# Variants of a minibinder against a HicA family toxin

The target is a bacterial HicA family toxin from a type II toxin-antitoxin system.

Target sequence: MSVDKKFLKKLLSGLVDRNLRFEDLRKLLRDFGFQERIKGSHHIFFKSGIEEIINLQPLENGKAKPYQVKQVRNLILKYKLHKGVADV

Starting binder sequence: NPPIKKGKAILEEKGREVLVEFEYNRKTGEASVFIELPNGKTADISADSFDQAFDLVNVARDLFKEVFSSEEAMQLGFDFFEALIRVLEN

This is the structural model for those sequences.
């Protein structure tokens, strides 16, 4: 699956954490190969080889929560998931 | 409408039980969790906010790995997370 490079660059910049769409963040994790379990409004992501379980919930306006954006950015950096994406 | 929410759960994997007791302060957002592993070891873990409380699943999973395999600990982690949702959101 093709990772959205523009969104990934915005995420990694750390400059727009309050203005990222939940569905874009959700798609990014799925494109990185995370599996997803849904319980109520909680979208729980996990992947073999990654120790963390990630919880995402959308805000009422469809944006991602800034705290969870930061968690995903830190996880991408920790596991170097962005290194497999050209020009990022 | 109490400011402190409490809950208990028994998580089970392969016939072995983990006791979990949750406490959540709705005014401060502070969460605390007591865990007793099947080998009798106990732990207290906590978070300072509602959003950070959901991160306790990863701390709990690491504790579960003291008694359980990585795959078993992952499944217990999902069960822990579901129990936490019930306490924090109901």
């Amino acid at each position: 699956m093709s990772v959205d490079k523009k969104f990934l660059k915005k995420l990694l910049s750390g400059l727009v954490d309050r203005n990222l769409r939940f569905e874009d963040l959700r798609k990014l994790l799925r494109d990185f190969g995370f599996q997803e379990r849904i319980k109520g409004s909680h979208h729980i992501f996990f992947k073999s080889g990654i120790e963390e379980i990630i919880n995402l919930q959308p805000l009422e306006n469809g944006k991602a929560k800034p705290y969870q954006v930061k968690q995903v950015r830190n996880l991408i950096l920790k596991y170097k998931l962005h290194k497999g994406v050209a020009d990022v | 409408n109490p400011p402190i929410k409490k809950g208990k759960a028994i998580l089970e994997e392969k016939g072995r039980e983990v006791l979990v007791e949750f406490e959540y302060n709705r005014k401060t957002g502070e969460a605390s969790v007591f865990i007793e592993l099947p080998n009798g070891k106990t732990a207290d873990i906590s978070a300072d906010s509602f959003d950070q409380a959901f991160d306790l699943v990863n701390v709990a999973r690491d504790l579960f790995k003291e008694v359980f395999s990585s795959e078993e600990a992952m499944q217990l982690g999902f069960d822990f997370f579901e129990a936490l949702i019930r306490v924090l959101e109901n």

All structures and effects on binding described here are predictions rather than measurements, and they may be mistaken.

## F78Q and E89Q

What happens when F78Q and E89Q put two glutamines in the binder's second helix?

The mutant ranks far lower than the starting design, which remains the reference, the best design so far. Binder F78 rests against target R37, I44 and F46, while binder E89 hydrogen-bonds to target H42. The mutant cannot be placed reliably on the target. Losing a nonpolar anchor is a plausible cause, but the two changes cannot be separated.

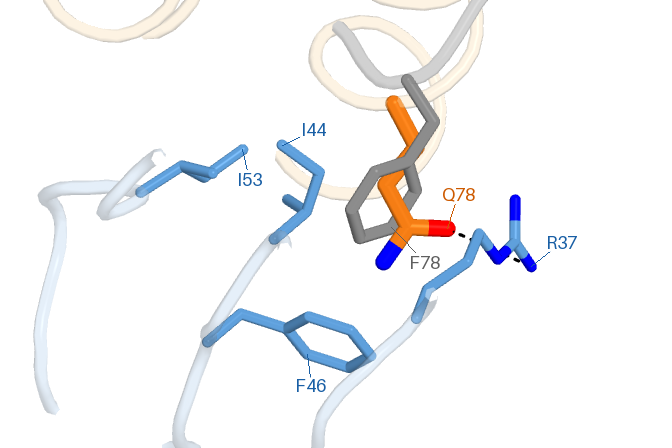
F78Q, with the old side chain gray, the new one orange, and target R37, I44, F46 and I53 blue. Each close-up shows one of several predicted models, with close polar atoms joined by dashes; the discussion ignores those that don't recur across predictions.

## F50Y

Does adding a hydroxyl in the first helix, through F50Y, matter?

The modelled interaction gets much stronger, and this mutant becomes the reference. Phenylalanine has no lasting target contact, whereas tyrosine hydrogen-bonds to target Q57. The ring probably holds the hydroxyl within reach of that loop residue.

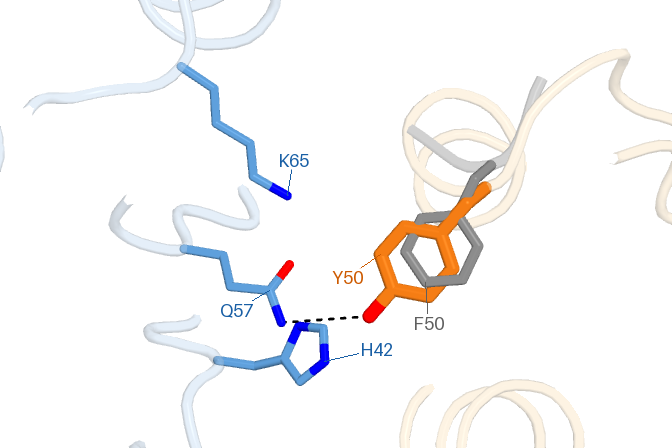
F50Y beside target H42, Q57 and K65.

## Y50W

How does the larger ring of Y50W compare?

It ranks far lower. Tryptophan only grazes target Q57 and K65, and the hydrogen bond is gone. Its ring nitrogen can donate such a bond, but apparently not from a suitable position.

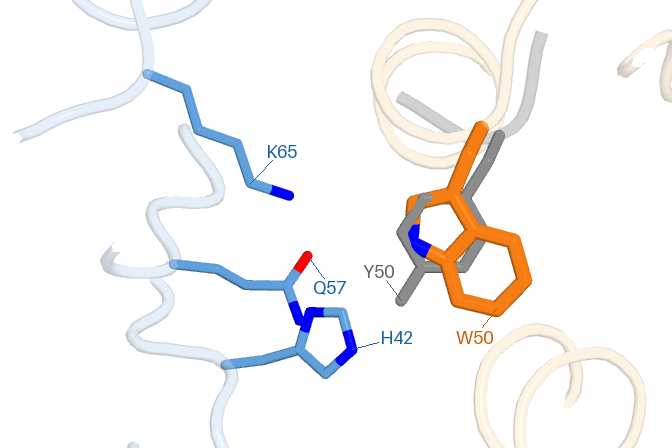
Y50W near target H42, Q57 and K65.

## Y50R

What about a flexible hydrogen-bond donor, as in Y50R?

This change is predicted to weaken binding, so tyrosine stays. Arginine loses the bond to target Q57 and finds no stable partner, while binder F54 parts from target N55. Donor groups alone seem insufficient without tyrosine's geometry.

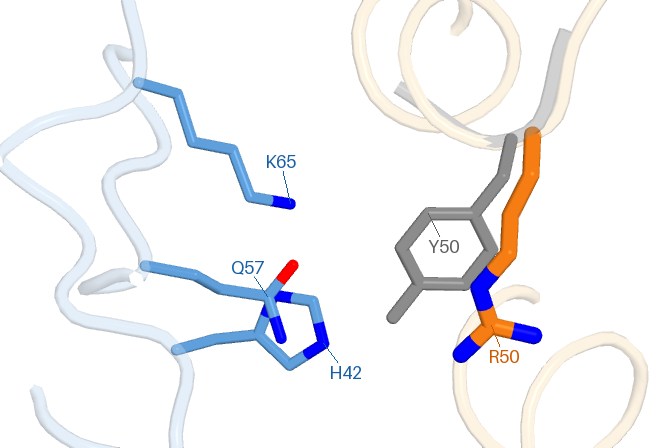
Y50R with target H42, Q57 and K65.

## F78L

How does the second helix respond to F78L?

The mutant ranks higher and becomes the reference. Leucine keeps phenylalanine's contacts with target R37, F46 and I53, though not I44. Elsewhere, binder K65 gains a salt bridge to target E51, and binder E89 stops packing against target H42. A smaller nonpolar side chain may let the helices settle more comfortably.

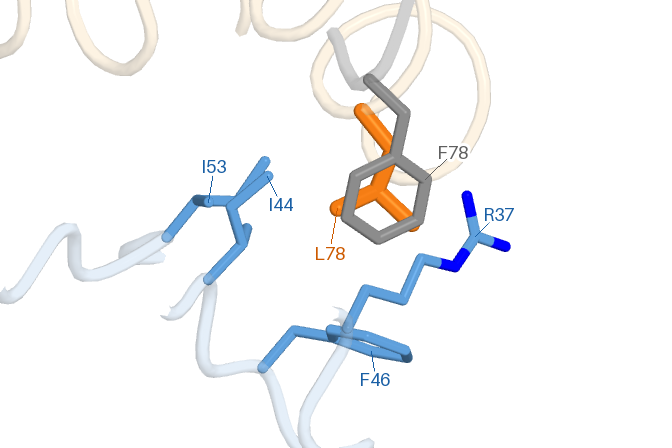
F78L among target R37, I44, F46 and I53.

## Y50E and Q75I

What follows from pairing Y50E in the first helix with Q75I in the second?

By the model, this mutant is less likely to bind. In the current reference, binder Y50 hydrogen-bonds to both target H42 and Q57, and glutamate holds neither. Binder Q75 only brushes target R37, and isoleucine makes no lasting contact. The lost tyrosine is the likelier cause, though neither change is tested alone.

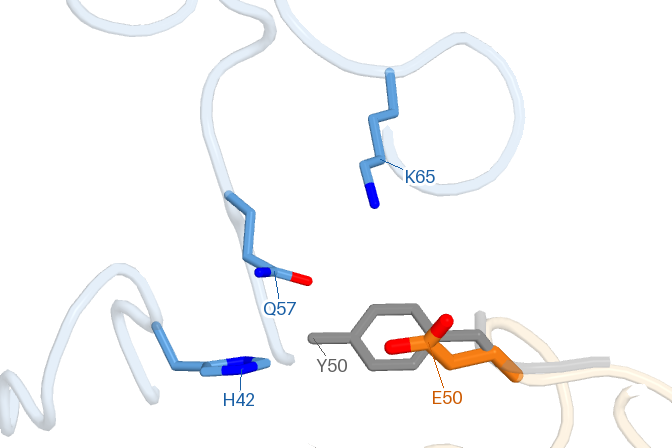
Y50E beside target H42, Q57 and K65.

## D55K

What does reversing a first-helix charge with D55K do?

The modelled interaction gets weaker. Aspartate lies against target Y67 and hydrogen-bonds to it and to Q71, both helical residues. Lysine cannot accept hydrogen bonds and only skims target Q71. New links from binder D51 to target Y67 and binder D79 to target R37 apparently do not compensate.

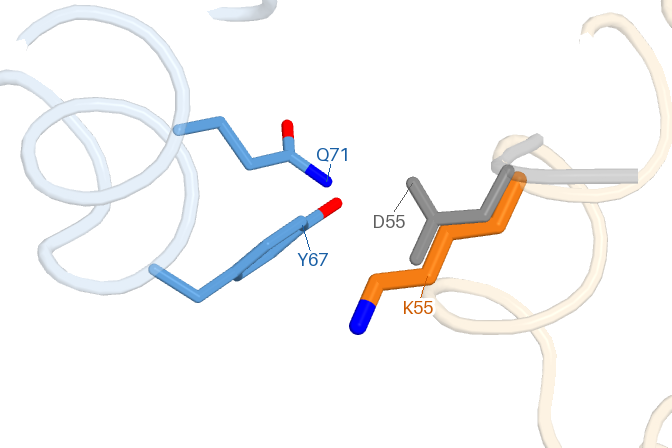
D55K facing target Y67 and Q71.

## R61Y

Where does R61Y, farther along the first helix, rank?

It falls far below the reference. Tyrosine still leans on target E51 but lacks arginine's hydrogen bond to that residue's backbone, a likely part of the cost. The salt bridge from binder K65 to target E51 also goes, as does a potentially repulsive approach by binder D62.

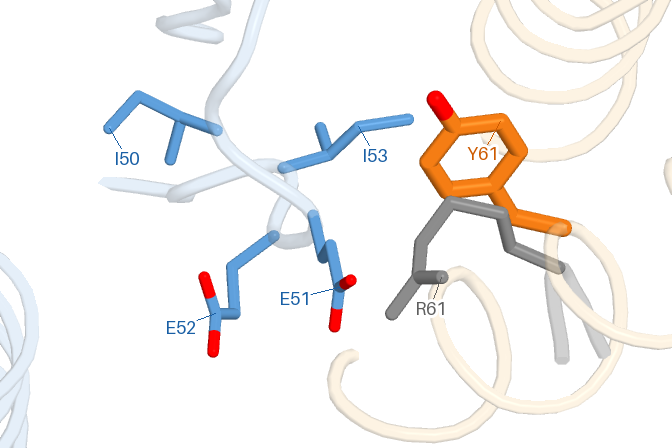
R61Y alongside target I50, E51, E52 and I53.

## N58Y and M74F

What is the effect of N58Y and M74F, which add a ring to each helix?

Together they are predicted to weaken binding greatly. Tyrosine keeps asparagine's contact with target E52 and its bond to the backbone of target I53. Phenylalanine keeps methionine's contact with target F46 but loses I53. Although binder F81 and I85 gain packing, binder Y50, F54 and D55 lose contacts, suggesting that the added bulk shifts the interface.

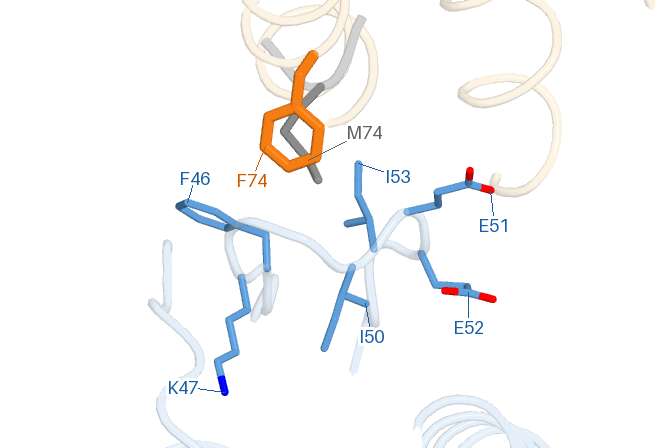
M74F with target F46, K47, I50, E51, E52 and I53.

## R61K

How does R61K, which keeps the positive charge, fare?

It ranks about level with the reference, which keeps arginine. Lysine preserves the hydrogen bond to the backbone of target E51 while shifting its packing to target I53. Set beside R61Y, this suggests that a long, positive donor is what matters here.

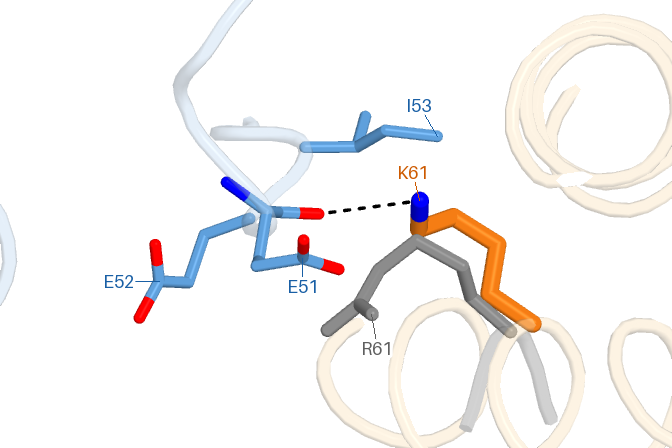
R61K near target E51, E52 and I53.

## K65R

And the opposite swap, K65R, in the binder's first helix?

Predicted binding is essentially unchanged, and lysine stays. Arginine gives up the salt bridge to target E51 without finding another steady contact, so that bridge seems to contribute little.

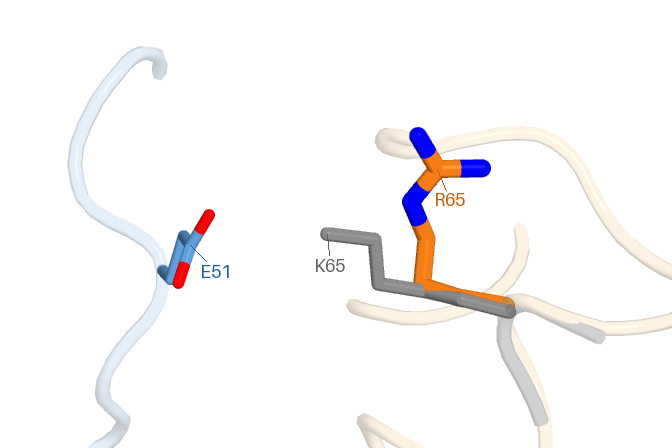
Binder K65R with target E51.

## D51H

What happens when D51H removes a negative charge from the first helix?

The mutant ranks lower. Histidine still rests on target Y67 but loses aspartate's salt bridge to target K65. Binder Y50 also loses its bond to target Q57, so the cost may be partly indirect.

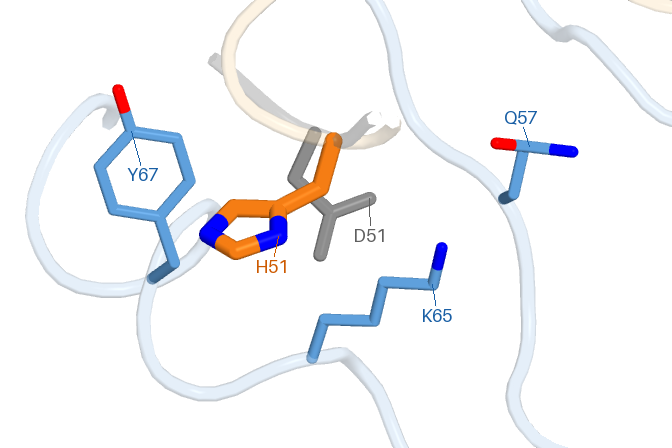
D51H beside target Q57, K65 and Y67.

## G77Y

What comes of giving a second-helix glycine a side chain with G77Y?

The model makes this mutant much less likely to bind. Tyrosine presses against target I53, which glycine scarcely reaches, but the hydrogen bonds from binder Y50 to target Q57 and binder R61 to the target E51 backbone disappear. The ring probably wedges the partners out of alignment.

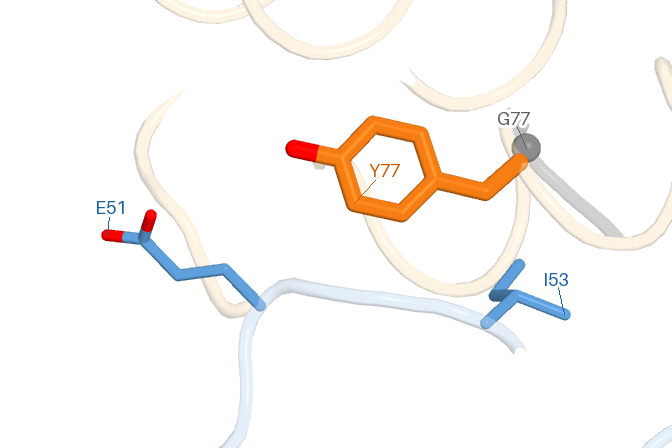
G77Y next to target E51 and I53.

## E82D

Does shortening a second-helix acid through E82D make a difference?

The ranking hardly moves, and the reference keeps glutamate. Either acid forms a salt bridge with target R37. Binder D55 loses its hydrogen bond and packing with target Y67, at no evident net cost.

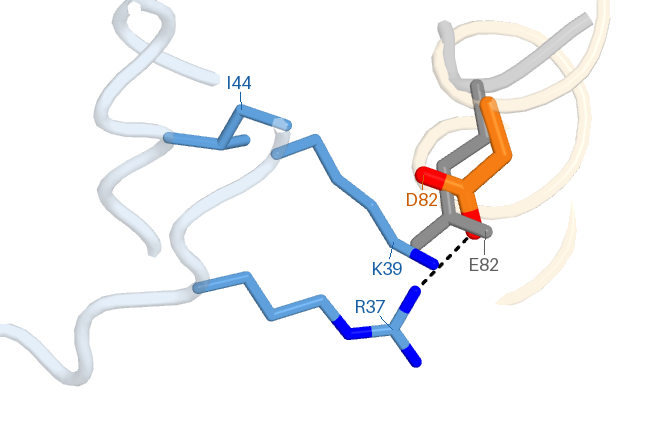
E82D with target R37, K39 and I44.

## Y50K and D51K

How do neighboring lysines, Y50K and D51K, perform?

The pair weakens the modelled interaction. Binder position 50 loses its bonds to target H42 and Q57. Position 51 still touches target Y67 but, now positive, no longer pairs with target K65. Binder F54 and D55 also lose contacts, and new links to target S48 and R37 seem unable to offset these losses.

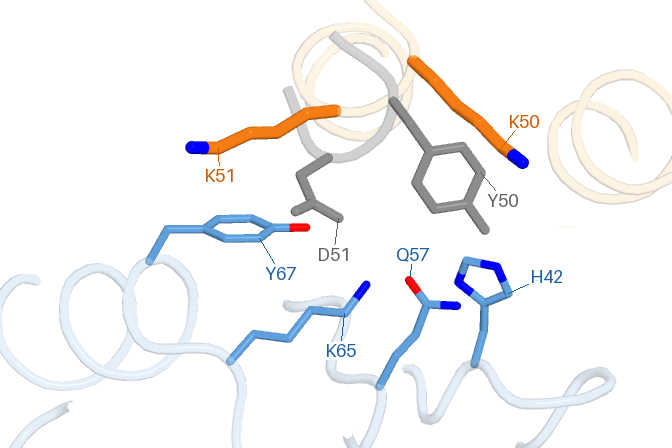
D51K and Y50K near target H42, Q57, K65 and Y67.

## E89D

What does a shorter acid at the end of the second helix, E89D, do?

It is predicted to strengthen binding and joins the reference. Both acids hydrogen-bond to target H42, and binder F81 gains contact with target I53. The shorter chain may give up less freedom on bonding, but the contacts do not clearly explain the gain.

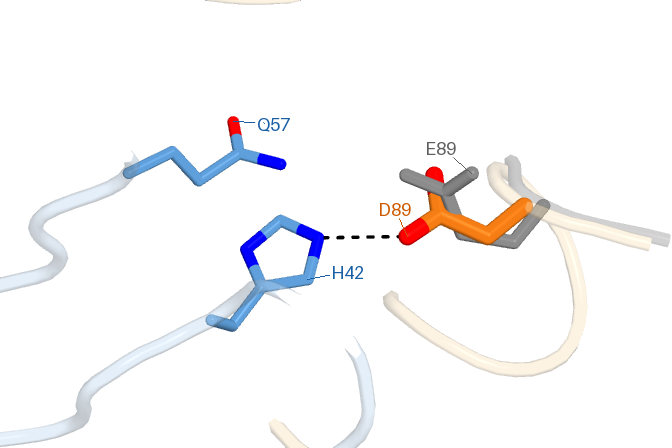
E89D beside target H42 and Q57.

## F81A and R86D

What results from combining F81A and R86D in the second helix?

The mutant ranks higher, and both changes are carried forward. Binder F81 contacts target I44, I53 and N55, whereas alanine only grazes I44. Binder F54 appears to take over, leaving target H42 and gaining I44 and I53. Packing against target Y67 passes from binder D51 to Q52.

Binder R86 has no steady partner, but aspartate forms a salt bridge with target K39. The charge match, the repacking or both could account for the gain.

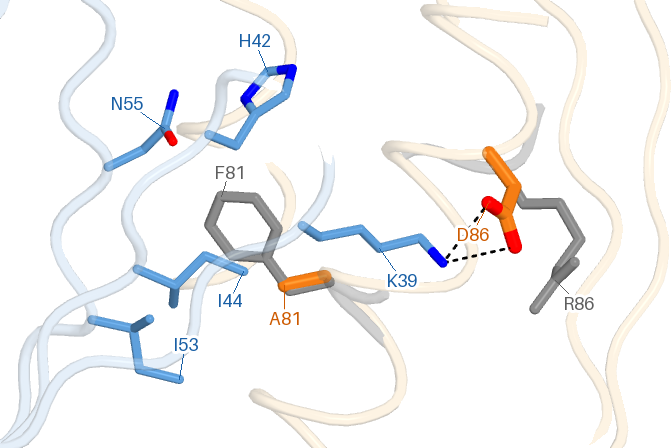
F81A and R86D with target K39, H42, I44, I53 and N55.

## D79E

How does lengthening a second-helix acid with D79E affect the design?

By the model, it is about as likely to bind, so aspartate stays. Glutamate loses the salt bridge to target R37, and so does binder E82. These bridges appear dispensable here.

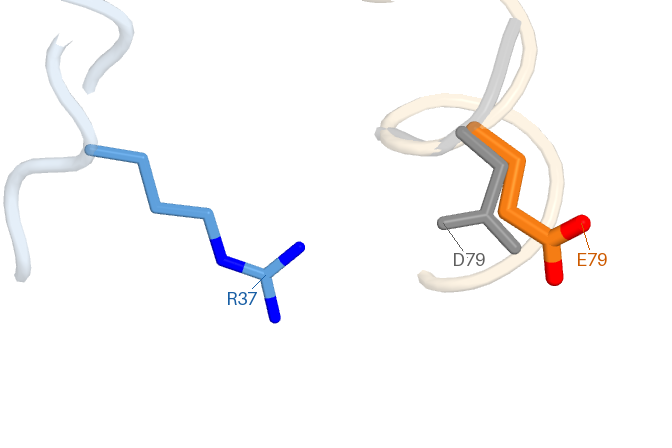
D79E near target R37.

## E82L and I85T

What if E82L removes a charge from the second helix while I85T adds a hydroxyl?

Predicted binding weakens, and the reference stands. Leucine still touches target K39 and bonds to it through the binder backbone, but cannot pair with target R37, which also loses binder L78 and D79. Threonine keeps isoleucine's contact with target H42 but not K39 or I44. Since D79E sheds the same salt bridges harmlessly, lost packing is the likelier cause, though neither change is isolated.

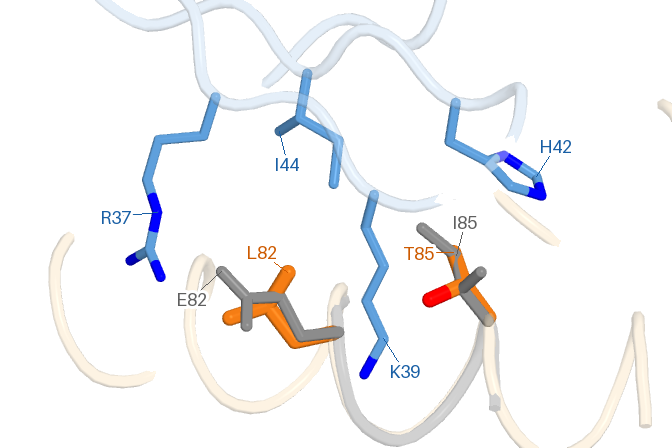
E82L and I85T among target R37, K39, H42 and I44.

## What this target wants from a binder

The best design carries F50Y, F78L, F81A, R86D and E89D. It ranks far above the start, and its interface is predicted with confidence.

Final binder sequence: NPPIKKGKAILEEKGREVLVEFEYNRKTGEASVFIELPNGKTADISADSYDQAFDLVNVARDLFKEVFSSEEAMQLGLDFAEALIDVLDN

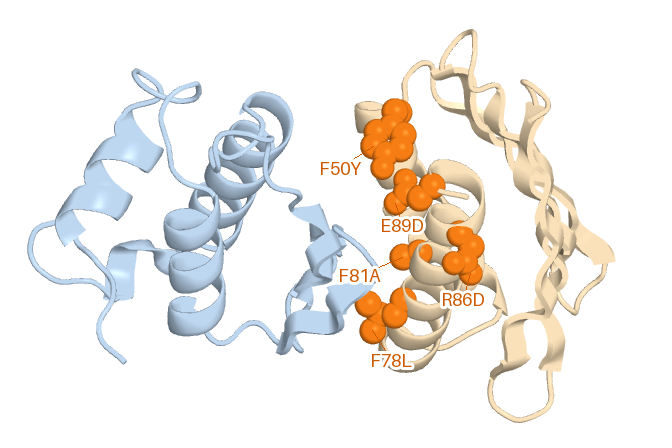
The final complex, with the target pale blue, the binder pale orange and side chains that differ from the start as orange spheres.

On the binder's first helix, the predictions favor precisely placed polar groups: tyrosine at 50 for target H42 and Q57, aspartate at 51 for target K65, and aspartate at 55 for target Y67 and Q71. Asparagine at 58 and arginine or lysine at 61 bond to the backbone of a target loop, at I53 and E51.

Nonpolar binder residues F54, V57, M74, L78 and I85 cover the target patch around I44, F46 and I53, with leucine preferred to phenylalanine at 78. On the second helix, the predictions favor aspartate at 89 for target H42, and aspartate at 86 for target K39 in combination with alanine at 81. The salt bridges from binder K65, D79 and E82 seem to matter less.

The predictions argue against replacing binder Y50, removing the acids at 51 and 55, or placing tyrosine at 61 or 77. They also disfavor paired rings at 58 and 74, and polar residues at 78 or 85, although that evidence comes only from double changes.